Target: kinesin light chain from leotiomyceta, possibly a single domain of the protein.

Target sequence: MANLASTYRDQGQWKDAEELEVQVMETRKRVLGAEHPSTLTSMANLASTLWDQGRWKEAEELEAKEFEICSKVLGPEHPSTLISMNNVAFSWKRQGRDQDALALMEDCLWLQSRILGQDHPGTMSSLSALNKWRMGNL

Starting nanobody, numbered sequentially along the chain: EVQLVESGGGLVQPGGSLTLSCAASGFTSSNPRMAWYRQAPGKKRELVAGVLSMFILEYMDSVKGRFTISRDNAKNSVYLQMNSLRAEDTAVYYCAALERGGIEMEYWGQGTLVTVSS

Predicted complex (target, then binder):
Amino acid sequence: MANLASTYRDQGQWKDAEELEVQVMETRKRVLGAEHPSTLTSMANLASTLWDQGRWKEAEELEAKEFEICSKVLGPEHPSTLISMNNVAFSWKRQGRDQDALALMEDCLWLQSRILGQDHPGTMSSLSALNKWRMGNL
Amino acid sequence: EVQLVESGGGLVQPGGSLTLSCAASGFTSSNPRMAWYRQAPGKKRELVAGVLSMFILEYMDSVKGRFTISRDNAKNSVYLQMNSLRAEDTAVYYCAALERGGIEMEYWGQGTLVTVSS
Repeated sequence: MANLASTYRDQGQWKDAEELEVQVMETRKRVLGAEHPSTLTSMANLASTLWDQGRWKEAEELEAKEFEICSKVLGPEHPSTLISMNNVAFSWKRQGRDQDALALMEDCLWLQSRILGQDHPGTMSSLSALNKWRMGNL
Repeated sequence: EVQLVESGGGLVQPGGSLTLSCAASGFTSSNPRMAWYRQAPGKKRELVAGVLSMFILEYMDSVKGRFTISRDNAKNSVYLQMNSLRAEDTAVYYCAALERGGIEMEYWGQGTLVTVSS
């Protein structure tokens, strides 16, 4: 089911992807629990699909929930939490929450450099984003 | 000029407790990232615990449940409460801070020595 939803997203079939992702997420929540890592991945996938449809507020709300749970359950250093942290920081930046976005991305960069290394693509991407945001490039 | 001043180190028996304090001044930001590191003789400096802008980090398994980091923003201070101390906790403890985004700590204190010995 998750692979099929990913295929729909790659083909631009956002409504079909959303329908499948909601079903996957609700099933995992019921069977595995709301805080299970697989449930959290489903929330992130759904948020990505909502984002691609331009539904920014709904996507951010779901991302913020997913990030909070990842942080509590997996901790701030877990690779899944770092991905979620980066996504939320970009979402906050797009919404004009500049100070919050900067603070979160700064935390993300520092953790990524320790966990993944300074030369890891994710670390370099976060550094690049911070540099652009500090120069006021929107 | 940013300054970090550690205090609270000393000699303590195994099983004892110490509270380390780091008084910070000179920051232009209200929420710098701060952390405690330690360096035992002949070993690399290692992260013990940290306070980020949005998180508290409990880093070392060997100190988990025994050490607690906290921040008092009103006093611009960070604390490391160390309980159930062991000989292996003997080290120089450093306060460090990162005010801007980056990959390495920008500011370091001079360190305070903790010796755990009977």

All structures and binding outcomes described here were computed, not measured.

The first variant carried R33I, in the binder's CDR1, and with this mutation affinity for the target was predicted to decrease. A long, positively charged side chain became a shorter, branched hydrophobic one. Neither the starting design nor the variant could be placed reliably on the target, so no contact could be blamed. The starting design remained the current lead.

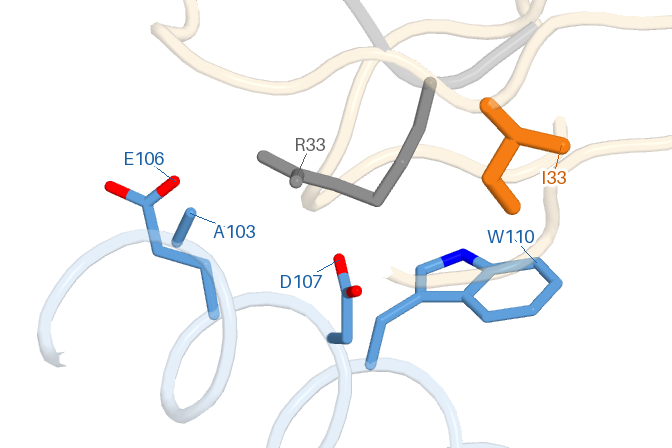
R33I near target Ala103, Glu106, Asp107 and Trp110, with the old side chain in gray, the new one in orange and target residues in blue. Here and below, any dashes link polar atoms that lie close in one sampled model; the text counts only contacts that most of the models share.

The G102I variant was expected to bind less strongly than the current lead. Replacing glycine with isoleucine added bulk to CDR3 and may have restricted the shapes the loop could take, but there was no dependable model of the complex in which to check this. The mutation was dropped.

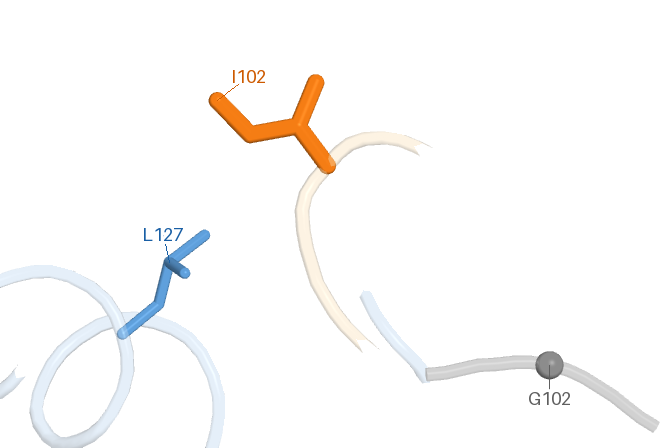
G102I and target Leu127, with the old binder laid onto the new pose.

Next, L52G/M54R/F55G lowered predicted binding. Three hydrophobic side chains left CDR2 at once, two giving way to glycine and one to a charged arginine. The loop may have lost nonpolar surface that it needed, although the binding mode was unresolved and the three effects could not be separated. None was kept.

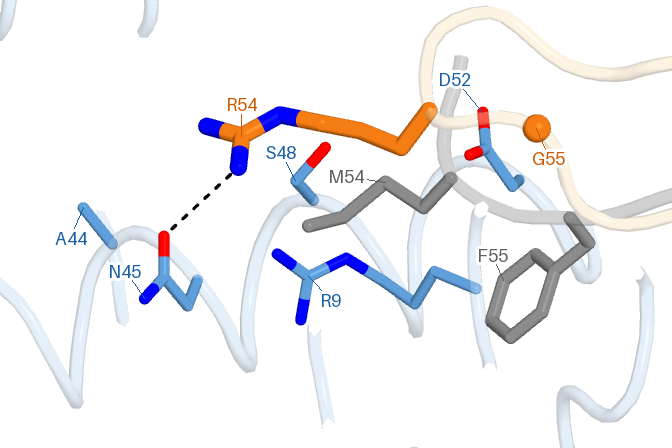
M54R/F55G with target Arg9, Ala44, Asn45, Ser48 and Asp52, the old binder superimposed on the new pose.

With I103Q, affinity was predicted to fall. This exchanged a hydrophobic CDR3 side chain for a polar amide. The result suggested that nonpolar character was useful there, but the binder's position was too uncertain to identify a partner. Ile103 stayed.

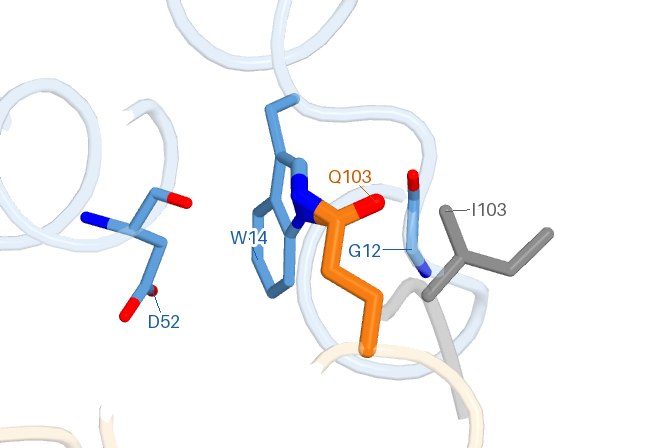
I103Q with target Gly12, Trp14 and Asp52, the old binder overlaid on the new pose.

The L52N variant was modelled as binding less strongly. Asparagine is close to leucine in size, so polarity at this CDR2 position was a plausible cause, again with no trustworthy contacts to support it. The starting design was still the current lead.

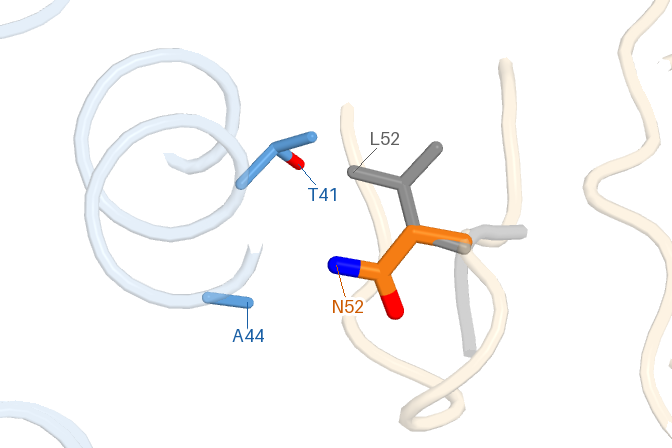
L52N with target Thr41 and Ala44, the old binder laid onto the new pose.

In CDR3, G102Y lowered computed binding and was set aside. Both an aromatic and an aliphatic side chain had now fared worse than glycine at this position. That was consistent with a need for little bulk or a flexible backbone, though the complex remained too poorly defined to say.

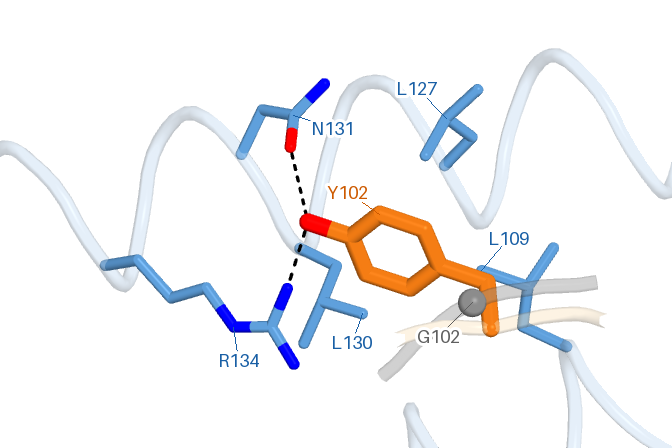
G102Y with target Leu109, Leu127, Leu130, Asn131 and Arg134.

With E58T, in CDR2, affinity was predicted to increase. The design with Glu58 had no settled position on the target, whereas this variant docked in a defined way. Binder Thr58 hydrogen-bonded to target Glu77, in a loop, and Arg114, in a helix, and it lay against target Glu77, Trp110 and Leu111. Threonine offers a hydroxyl for polar partners and a methyl group for nonpolar ones, and it probably also avoided repulsion between the two glutamates. The E58T variant became the current lead.

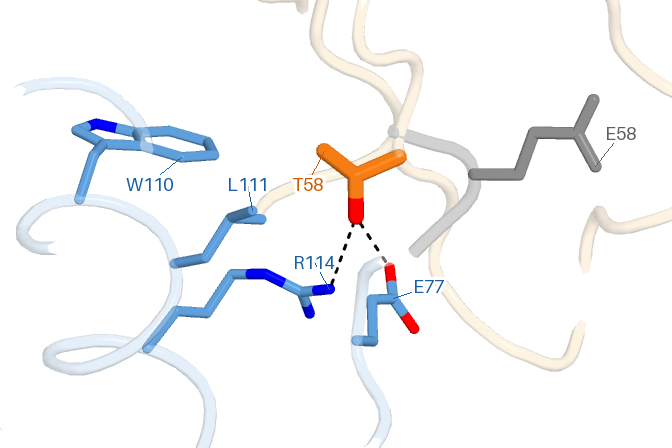
E58T with target Glu77, Trp110, Leu111 and Arg114, the old binder superimposed on the new pose.

The T58R variant was predicted to bind far less strongly. The threonine that had linked target Glu77 and Arg114 was gone, and the binder could no longer be placed with confidence. Arginine might have been expected to pair with Glu77, but it was probably too long for the site and brought a like charge toward Arg114. A small, neutral residue seemed to suit this spot better than either charge, and Thr58 was retained.

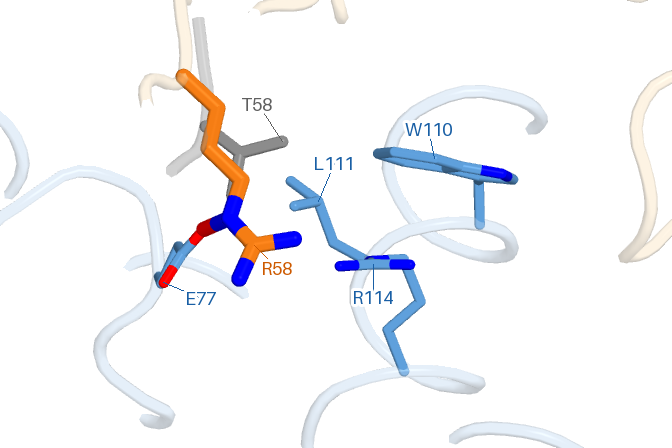
T58R with target Glu77, Trp110, Leu111 and Arg114.

The mutation R100N raised predicted binding by a large margin. In CDR3, Arg100 had only grazed target Glu106 and Arg134, and Asn100 made no consistent contact at all. Binder Thr58 also stopped packing against target Trp110, so the contacts did not explain the gain. One possibility was relief from holding a long, positive side chain near target Arg134. The current lead now carried E58T/R100N.

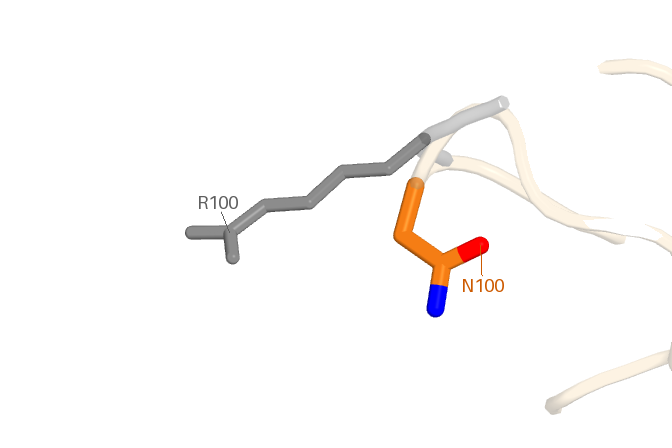
R100N, with no target residue close enough to be drawn.

With S53R, in CDR2, affinity was expected to decrease. Ser53 had made a backbone hydrogen bond to target Asp107. Arg53 kept it, rested against target Ala103 and added a salt bridge to target Glu106. However, binder Arg33 lost its hydrogen bond to the Ala103 backbone, and binder Met54 lost its packing against Asp107. The two arginines may have competed for the same acidic stretch of helix, making the new salt bridge a poor trade. The current lead was unchanged.

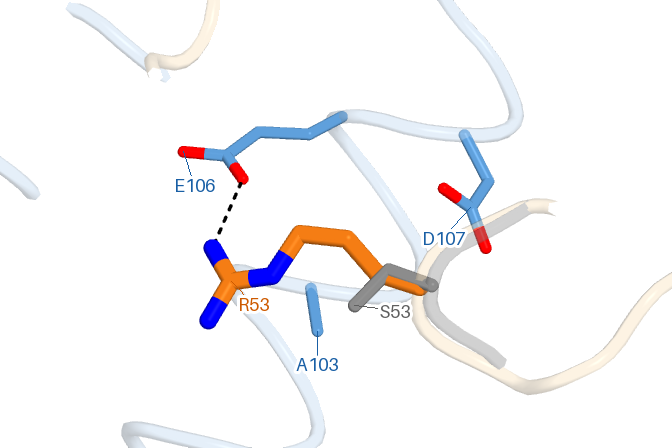
S53R with target Ala103, Glu106 and Asp107.

The R33I/S53R/G101A variant was predicted to bind more strongly. Binder Arg33 had formed salt bridges with target Glu106 and Asp107 and a hydrogen bond to the backbone of target Ala103. Ile33 gave these up and leaned on target Trp110. Binder Arg53 kept the serine's backbone bond to Asp107, formed a salt bridge with Glu106 and packed along Ala103, Glu106 and Asp107. In CDR3, Ala101 lost the glycine's backbone bond to target Arg134 and only brushed that residue and Glu106. Binder Met54 again lost its packing against Asp107.

R33I and S53R had each fared worse alone, although R33I had been tried on the starting design. Together they may have divided the work, leaving one arginine at the acidic patch and a hydrophobic residue at the tryptophan. No single mutation could be credited, and all three joined E58T/R100N in the current lead.

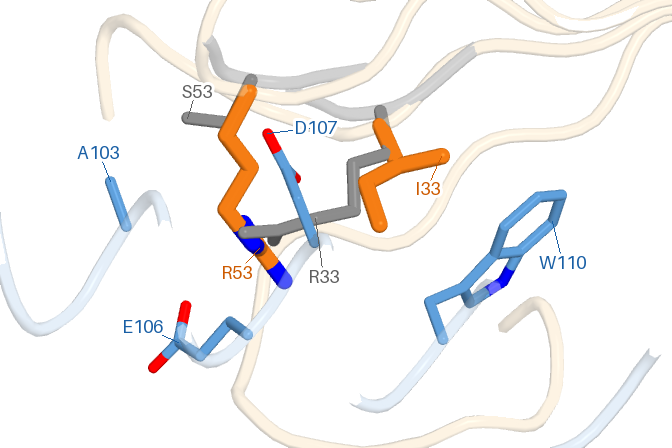
R33I/S53R with target Ala103, Glu106, Asp107 and Trp110.

On this background, T58E sharply lowered computed binding. Thr58 had hydrogen-bonded to target Glu77 and Arg114 and touched Leu111, whereas Glu58 found no stable partner. Binder Tyr59 lost its backbone bond to Glu77, and binder Phe55 replaced Ile56 against target Pro76 and Met85. An extra salt bridge from binder Arg53 to target Asp107 did not compensate. Repulsion from Glu77 had plausibly shifted this side of CDR2, and Thr58 was kept.

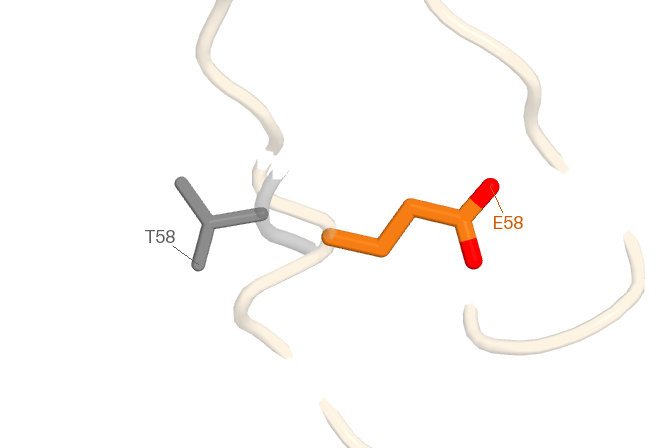
T58E, with the old binder laid onto the new pose and no target residue near enough to be drawn.

With I33M, predicted affinity stayed about the same. Methionine preserved the isoleucine's contact with target Trp110 and also reached target Glu106 and Asp107, while binder Ile56 gained a contact with Asp107. Nonpolar contact with charged residues probably added little, and either side chain seemed able to cover the tryptophan. The current lead kept Ile33.

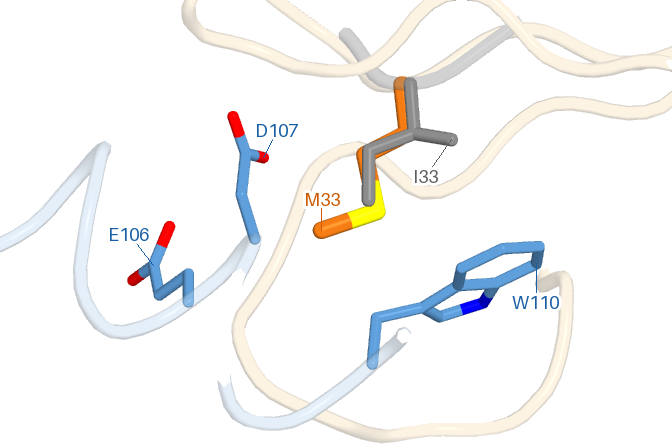
I33M with target Glu106, Asp107 and Trp110.

The Y59K variant was expected to bind much less strongly. Tyr59, in CDR2, had hydrogen-bonded through its backbone to target Glu77, but Lys59 held no lasting contact despite its complementary charge. Binder Thr58 also lost its bond to Glu77, and binder Ile56 left target Pro76 and Met85. New contacts arose from binder Met54 to target Asp107 and from binder Phe55 to target Phe67 and Met85. Since lysine has the same backbone groups, the tyrosine ring had probably helped to hold this segment in position. The mutation was rejected.

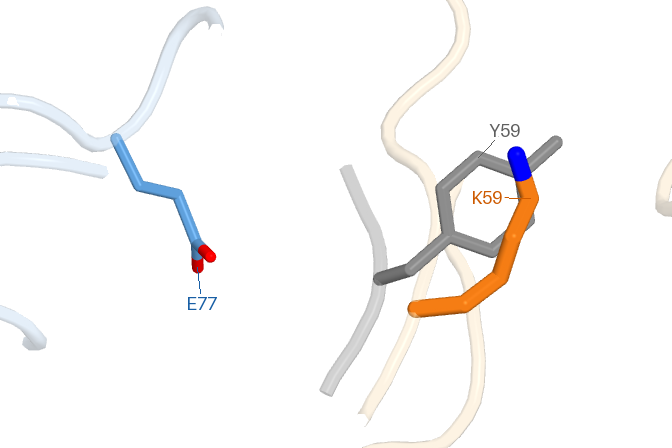
Y59K with target Glu77.

The combination I33P/M54L/I103P greatly lowered predicted binding. In CDR1, Pro33 lost the contact with target Trp110 and only skimmed Asp107. In CDR2, Leu54 kept the methionine's contacts with target Ala103, Leu104 and Asp107 but did not reach Trp92. In CDR3, Ile103 had lain against target Leu109, Ser113 and Gln118 and made a backbone hydrogen bond to Trp110, while Pro103 retained only Gln118. Binder Arg53 also lost packing against target Glu106 and Asp107, which gained contacts from binder Ala101 and Ile56, respectively. Proline constrains the backbone and lacks an amide hydrogen, so the loops may have been distorted, but the loss could not be assigned to one mutation. None was carried forward.

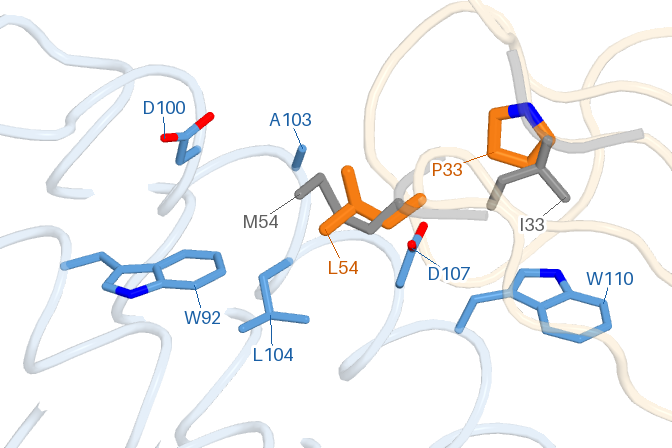
I33P/M54L with target Trp92, Asp100, Ala103, Leu104, Asp107 and Trp110.

The best design overall carried R33I/S53R/E58T/R100N/G101A. It was predicted to bind far better than the starting design, with a confidently modelled interface.

Final sequence: EVQLVESGGGLVQPGGSLTLSCAASGFTSSNPIMAWYRQAPGKKRELVAGVLRMFILTYMDSVKGRFTISRDNAKNSVYLQMNSLRAEDTAVYYCAALENAGIEMEYWGQGTLVTVSS

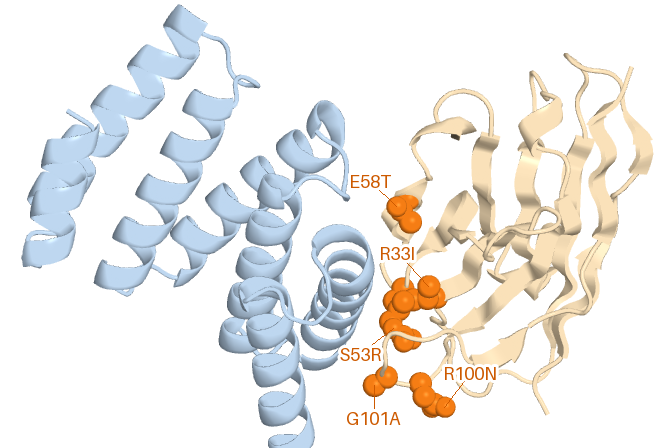
The whole final complex, with the target in pale blue, the binder in pale orange and the side chains that differ from the start as orange spheres.

Taken together, the predictions favored a binder that surrounded target Trp110 and its helix with hydrophobic side chains. These came from isoleucine or methionine at binder position 33, framework Leu47, Leu52, Ile103 and Met105. Binder Met54 covered target Trp92, Ala103 and Leu104, and binder Ile56 met target Pro76 and Met85. At target Glu106 and Asp107, the preferred arrangement was a single arginine at binder position 53, supported by backbone hydrogen bonds from positions 53 and 54. Target Glu77 and Arg114 were best served by the small, neutral Thr58, with Glu77 also held by the backbone of binder Tyr59 and a salt bridge from framework Lys64.

The predictions also favored asparagine over arginine at binder position 100 and, on the uncertain starting background, glycine at 102 and nonpolar residues at 52 and 103. They disfavored a long side chain of either charge at 58, lysine at 59, arginines at both 33 and 53, and the combinations that stripped CDR2 of hydrophobic side chains or put prolines at 33 and 103.